Engineer: The target is a bacterial CoA-binding domain-containing protein: MNSSKRVLIVGASDKPDRYAHKALVALRHHGHGVVLVHPRLKEIDGLPVHADISDVTEPVDTVTMYVSPAISSGLAEKFIALKPQRVIFNPGSENPELESQLAAAGIHPEEACTLVLLATGQF

The starting binder is a nanobody: QLQLVESGGGLVQAGGSLRLSCTASGSSDMMGWFRQGPGKEREFVAVILIDFSATYYVDSVKGRFTISRDNAKNTLYLQMNSLKSEDTAVYYCAAAGLGTMLGLDYWGKGTRVTVSS

Predicted complex (target, then binder):
């Protein structure tokens, strides 16, 4: 477990056919801790869900992004306050302006698929 | 149990092209190619996600290799162009189980590619 990380899922889902839920299951299968954020859901798979990123008190290594640019464009200050090492922008979540803001703050933006990174040993 | 059979390996001159195929005995949501060169660890080459038709490549093959899939035939392809001696390896097809995407749990026996100068 010396490679275990705490991962914040932005856009968490309780629907098994959604990639965010598949990522939740895969992250836990690979021995990572998960922190969940969704504006309306209170629980996913028996795990608590935060309403907002600013409610997250756990240290977070990695953020995995599953929301559209329209939603994420207002989140730069919250990610900067959270201070993760990286933010992964999954397919459909790419946001060049936010990526630039994060990089300027010393947070690595990565355009990748979390499921692919886990499956290929690159996470 | 998902079975994967690679074909299309062989000897090719540097700068040449080769197409690998991998026939799967059933459906998968994520399939890919890995390779192991002489004295090296197995490394990621390319992967495709079916739902997005999304493809990912290791940097050293971008622009030269193309992964594709024929879903009706459960067949994965790797088109390798502009081959270099460093591409010499055994190439393995890998796949996730249907519906889970927990990892690439199924592997073929591999097909050898040798790139000569």

How does it sit?

Analyst: Mostly against helices. Binder M30, F34, F44, V47, L49, Y56, M101 and L104 cover the target's C113 to T120 stretch. Binder D51 and F52 meet target Y19, while binder L102 rests against target V25, A26 and H29, its backbone hydrogen-bonding to H30. Numbering is sequential along each chain, not an antibody scheme. All structures, gains, losses and neutral effects here are computed, not measured.

Engineer: With that as the template, what about M to G at position 101 with L to I at 102?

Analyst: Predicted affinity falls. M101 lies against target L115, and glycine has no side chain to offer there. The candidate has no reliable pose, however, and neither mutation can be blamed individually.

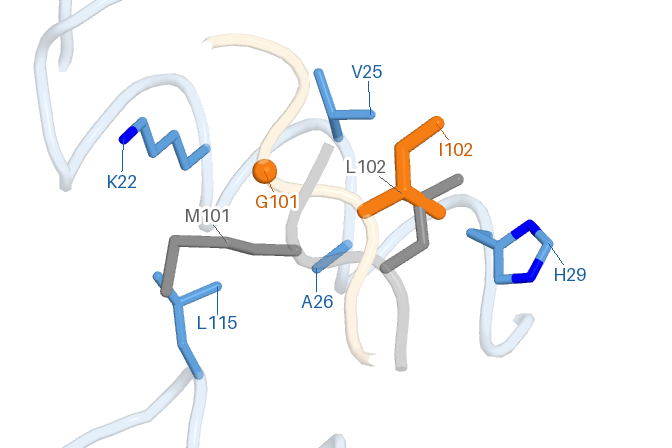
M to G at 101 and L to I at 102 (old side chains gray, new orange), near target V25, H29 and L115 (blue). Each close-up shows one of several predicted models, with close polar atoms joined by dashes; the discussion ignores those that don't recur across predictions.

Engineer: And M to L at 101 alone?

Analyst: The predicted effect is neutral, so the template stays. Leucine keeps target L115 and also reaches Y19, suggesting that a similarly sized hydrophobic residue can stand in.

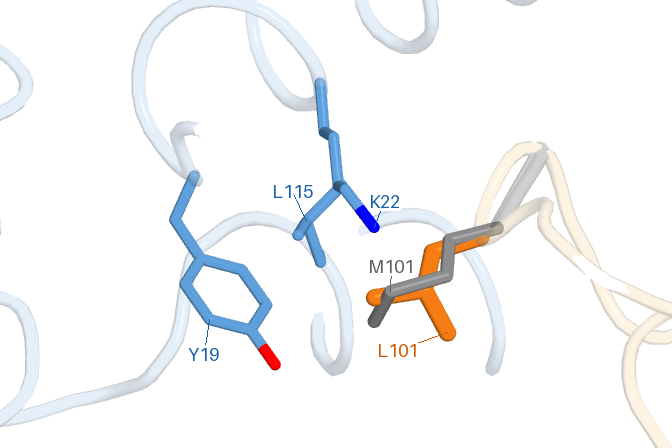
M to L at 101, near target Y19, K22 and L115.

Engineer: What does D to Y at position 51 do?

Analyst: It is expected to hurt. It removes the aspartate that hydrogen-bonds to target Y19, though where tyrosine would sit is uncertain.

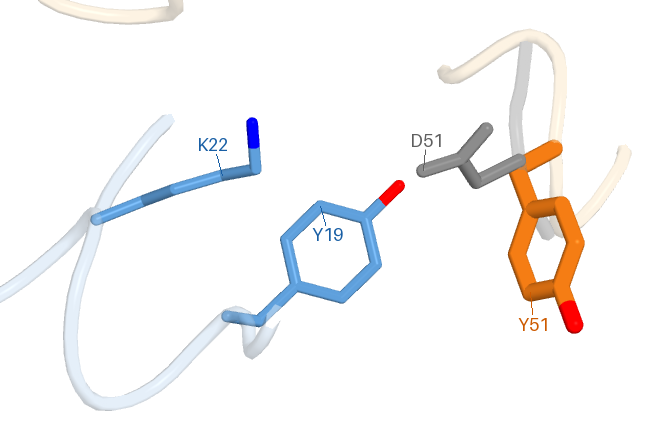
D to Y at 51, beside target Y19 and K22.

Engineer: And D to F there?

Analyst: A predicted loss. Phenylalanine rests against target Y19 but cannot form the hydrogen bond. Both aromatic results suggest that this spot prefers a small polar partner.

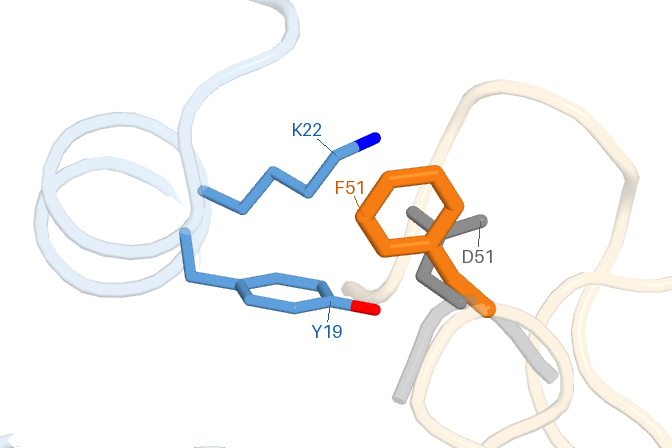
D to F at 51, beside target Y19 and K22.

Engineer: How about M to F at 101 with L to I at 102?

Analyst: The predicted effect is negative. The original residues cover target L115, V25, A26 and H29, but the candidate cannot be placed confidently, leaving the cause unclear.

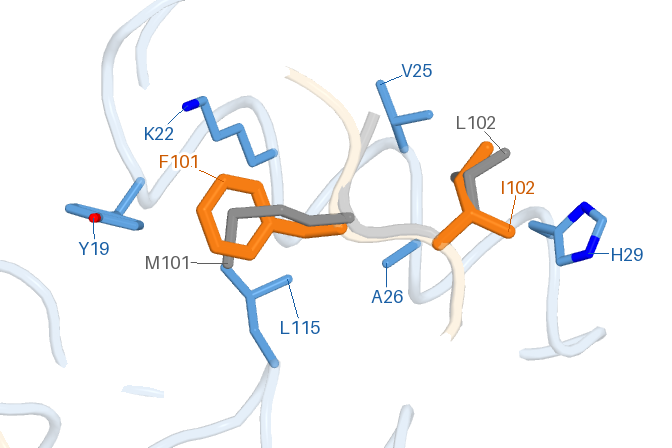
M to F at 101 and L to I at 102, near target Y19, H29 and L115.

Engineer: L to Y at position 49?

Analyst: Predicted affinity falls sharply. Leucine sits against target V116, on a helix. A larger ring with a polar tip may not fit there, although no dependable pose confirms that.

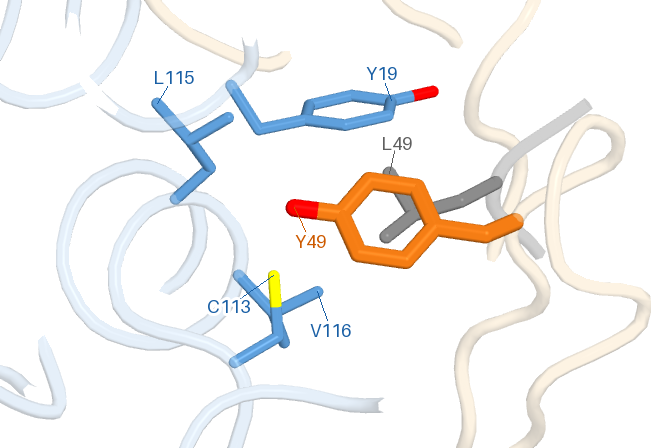
L to Y at 49, near target C113, L115 and V116.

Engineer: What about L to T at 102 with L to K at 104?

Analyst: The pair is expected to reduce affinity, and its placement is uncertain. L104 touches target A119, a nonpolar spot that may suit charged lysine poorly, but threonine could also contribute.

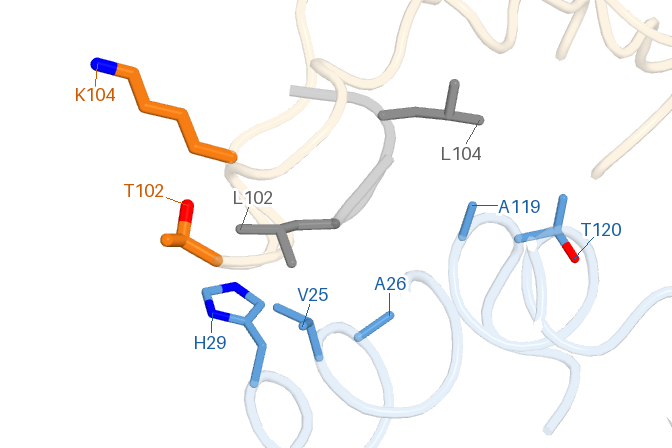
L to T at 102 and L to K at 104, overlaid on the template's pose near target H29 and A119.

Engineer: Y to N at 56 with M to F at 101?

Analyst: A predicted loss. Asparagine keeps target V116 but gives up C113. Phenylalanine adds target Y19 and K22 to L115, while binder L49 and A54 pick up target Y19 and C113, respectively. Losing the tyrosine ring may outweigh these additions, but neither mutation is isolated.

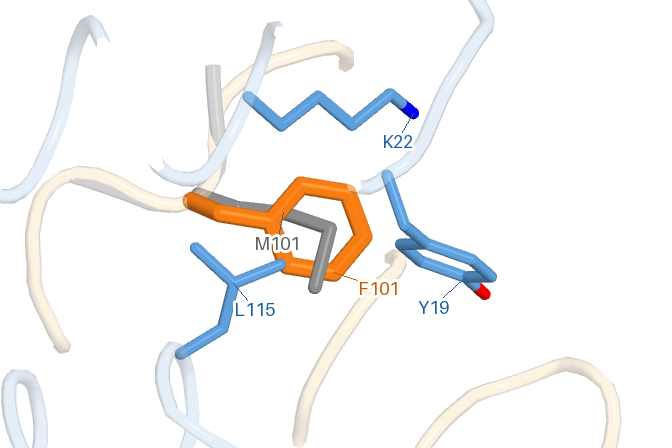
M to F at 101, near target Y19, K22 and L115.

Engineer: L to S at position 102?

Analyst: Predicted affinity is about unchanged, and the starting design remains the template. Serine loses target V25 but retains A26, H29 and the bond to H30. That bond uses the binder's backbone, which may explain why leucine is dispensable.

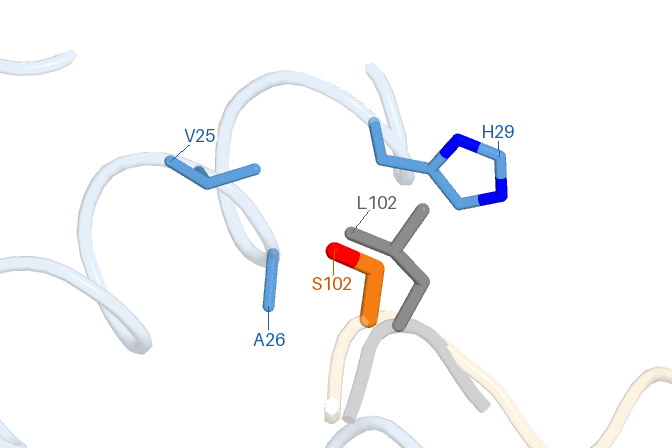
L to S at 102, beside target V25, A26 and H29.

Engineer: D to S at position 29?

Analyst: Predicted affinity rises, and this becomes the template. Aspartate only grazes target K22, and serine has no lasting contact. Elsewhere, binder M30 gains target V116, binder F52 gains target P91, and the backbone of binder G99 hydrogen-bonds to target K22. The benefit seems indirect, perhaps from the loops settling differently.

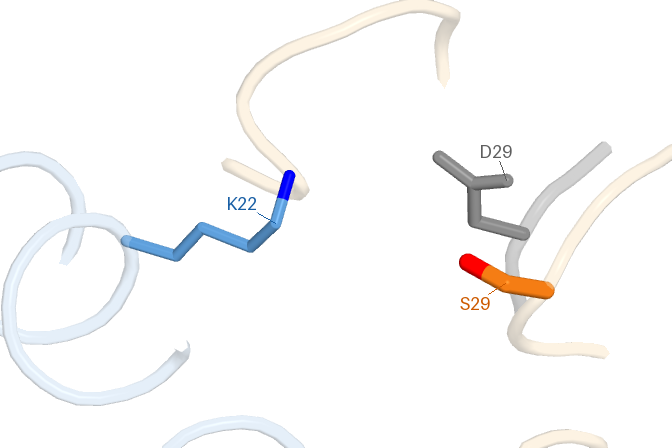
D to S at 29, near target K22.

Engineer: A to R at 54 with L to I at 102?

Analyst: A predicted gain, and both carry forward. Alanine has no steady partner, whereas arginine reaches a target loop, lying against P91 and forming a salt bridge with E94. Isoleucine drops target A26 but keeps V25, H29 and the H30 bond. The charge pairing is a plausible cause, though not isolated.

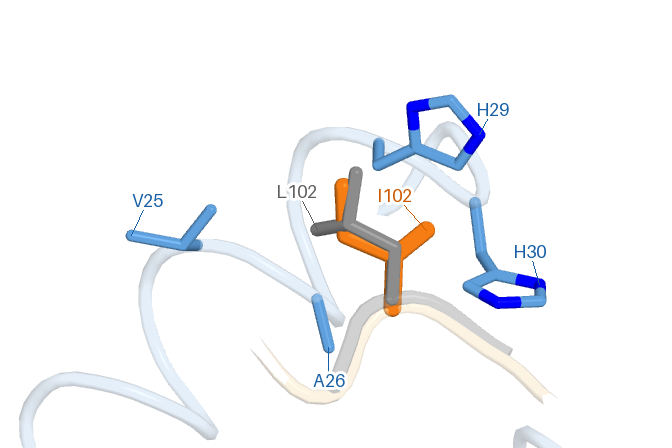
L to I at 102, beside target V25, A26, H29 and H30.

Engineer: R to Y at 54 with G to R at 99?

Analyst: This is expected to hurt. Tyrosine keeps target P91, adds C113 and V116, and hydrogen-bonds to the C113 backbone, while binder Y56 gains target L117. But the salt bridge disappears, and R99 merely brushes target K22, without glycine's backbone bond. Those polar links may matter more than the extra packing.

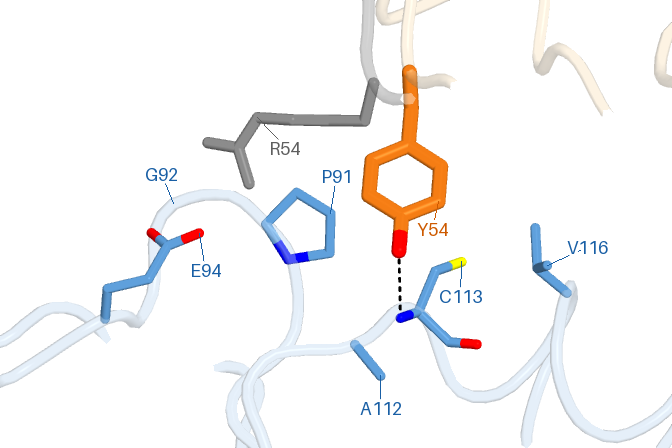
R to Y at 54, near target P91, E94, C113 and V116.

Engineer: M to Y at 30 with I to Q at 102?

Analyst: A large predicted loss, with no trustworthy pose. Flexible M30 fits against target V116 and A119, where a rigid ring might crowd the helix. Glutamine's share, in place of isoleucine against target V25 and H29, is unknown.

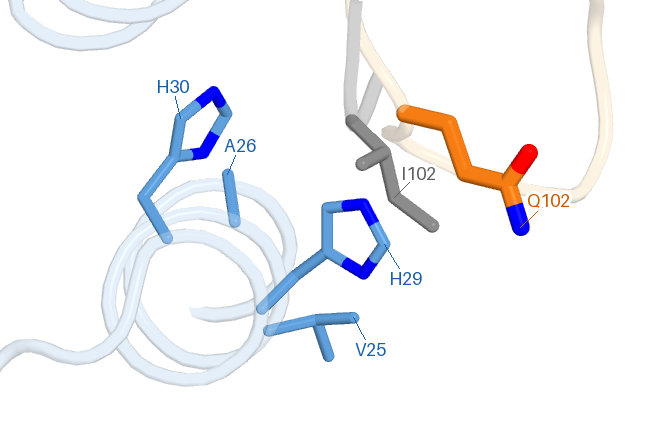
I to Q at 102, beside target V25, A26, H29 and H30.

Engineer: V to S at 47 with R to Y at 54?

Analyst: The predicted effect is strongly negative. Valine presses against target V116, while serine only skims V116 and T120. Tyrosine again trades the salt bridge for broader packing, and binder G99 and M101 lose target K22. Thinner hydrophobic cover on the helix may contribute, despite new contacts from binder M30 and Y56.

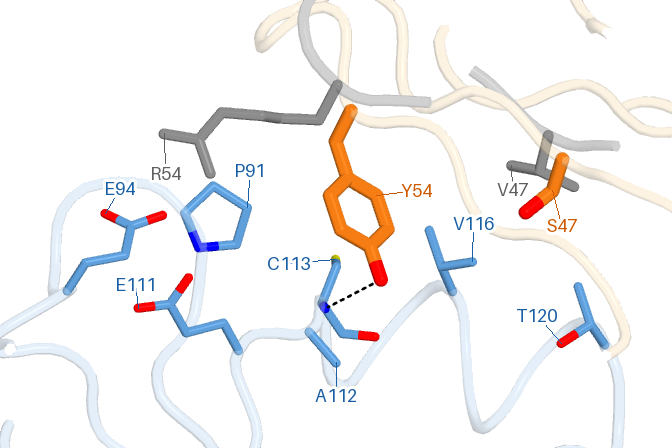
V to S at 47 and R to Y at 54, near target E94, V116 and T120.

Engineer: I to N at 102 with L to F at 104?

Analyst: The pair is expected to enhance affinity and joins the template. Asparagine gives up target V25 but hydrogen-bonds to the A26 backbone, keeping H29 and the H30 bond. Phenylalanine meets target A119 as leucine does, with a broader nonpolar face. Either mutation, or both, could be responsible.

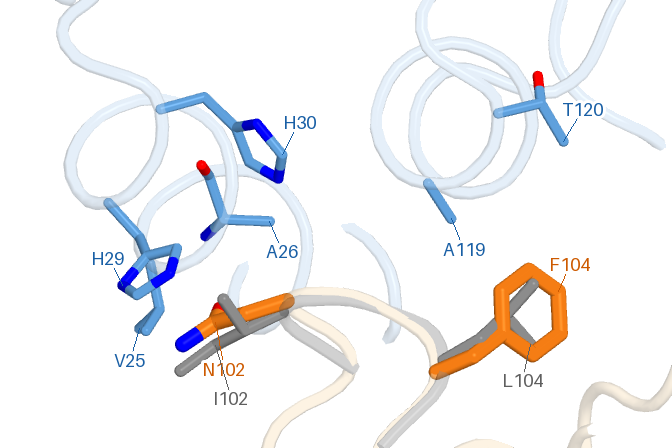
I to N at 102 and L to F at 104, near target A26, H29, H30 and A119.

Engineer: Y to V at 56 with T to D at 100?

Analyst: Predicted affinity falls steeply. Tyrosine spans target A112, C113 and V116, but valine reaches only V116. Aspartate loses threonine's contact with target V25. Binder M30 and L49 also shed contacts, and D51 loses its bond to target Y19, suggesting a wider loosening.

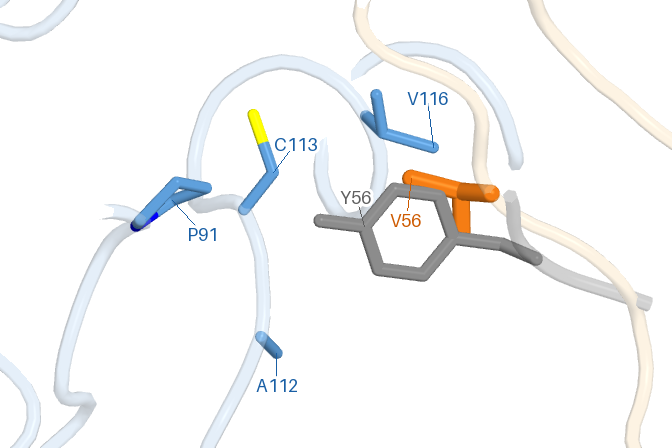
Y to V at 56, near target A112, C113 and V116.

Engineer: N to E at position 102?

Analyst: A predicted loss. Glutamate regains target V25 and keeps H29 and H30, but loses the A26 bond, probably because its charged side chain cannot donate a hydrogen to a backbone carbonyl as asparagine's amide can.

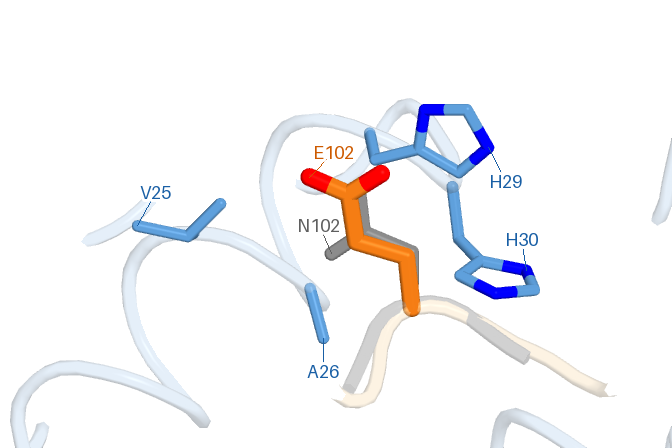
N to E at 102, beside target V25, A26, H29 and H30.

Engineer: Which design ranks highest overall?

Analyst: The one carrying S29, R54, N102 and F104, with a confidently modelled interface and a large predicted gain over the start: QLQLVESGGGLVQAGGSLRLSCTASGSSSMMGWFRQGPGKEREFVAVILIDFSRTYYVDSVKGRFTISRDNAKNTLYLQMNSLKSEDTAVYYCAAAGLGTMNGFDYWGKGTRVTVSS

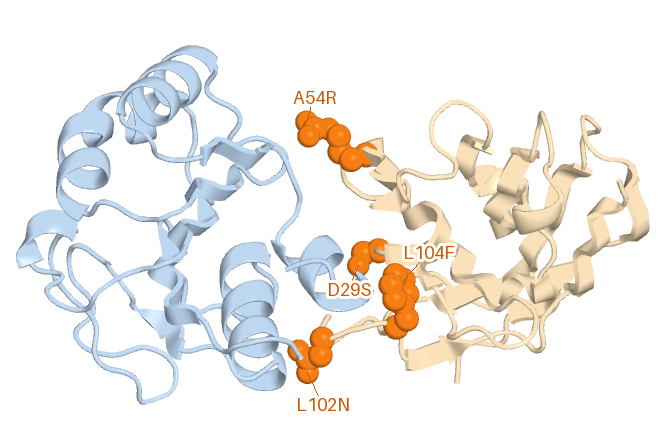
The final complex, with the target pale blue, the binder pale orange and side chains differing from the start as orange spheres.

Engineer: What does this target want from a binder?

Analyst: The predictions favor hydrophobic cover over the target's C113 to T120 stretch, from binder M30, F44, V47, L49, Y56 and F104, with methionine or leucine at 101. Binder F52 and T100 extend the packing to target Y19 and V25, respectively.

Around that, they favor matched polar partners: binder D51 for target Y19, R54 for target E94, the G99 backbone for target K22, and N102 for target A26 and H30. Serine is preferred over aspartate at binder position 29.

They disfavor tyrosine at 49, aromatic rings at 51 and glutamate at 102. On the less certain evidence of paired mutations, they also disfavor shrinking 47 or 56, tyrosine at 30 or 54, glycine or phenylalanine at 101, and charges at 99, 100 or 104. Extra packing is not expected to help here when it costs a well-matched polar link.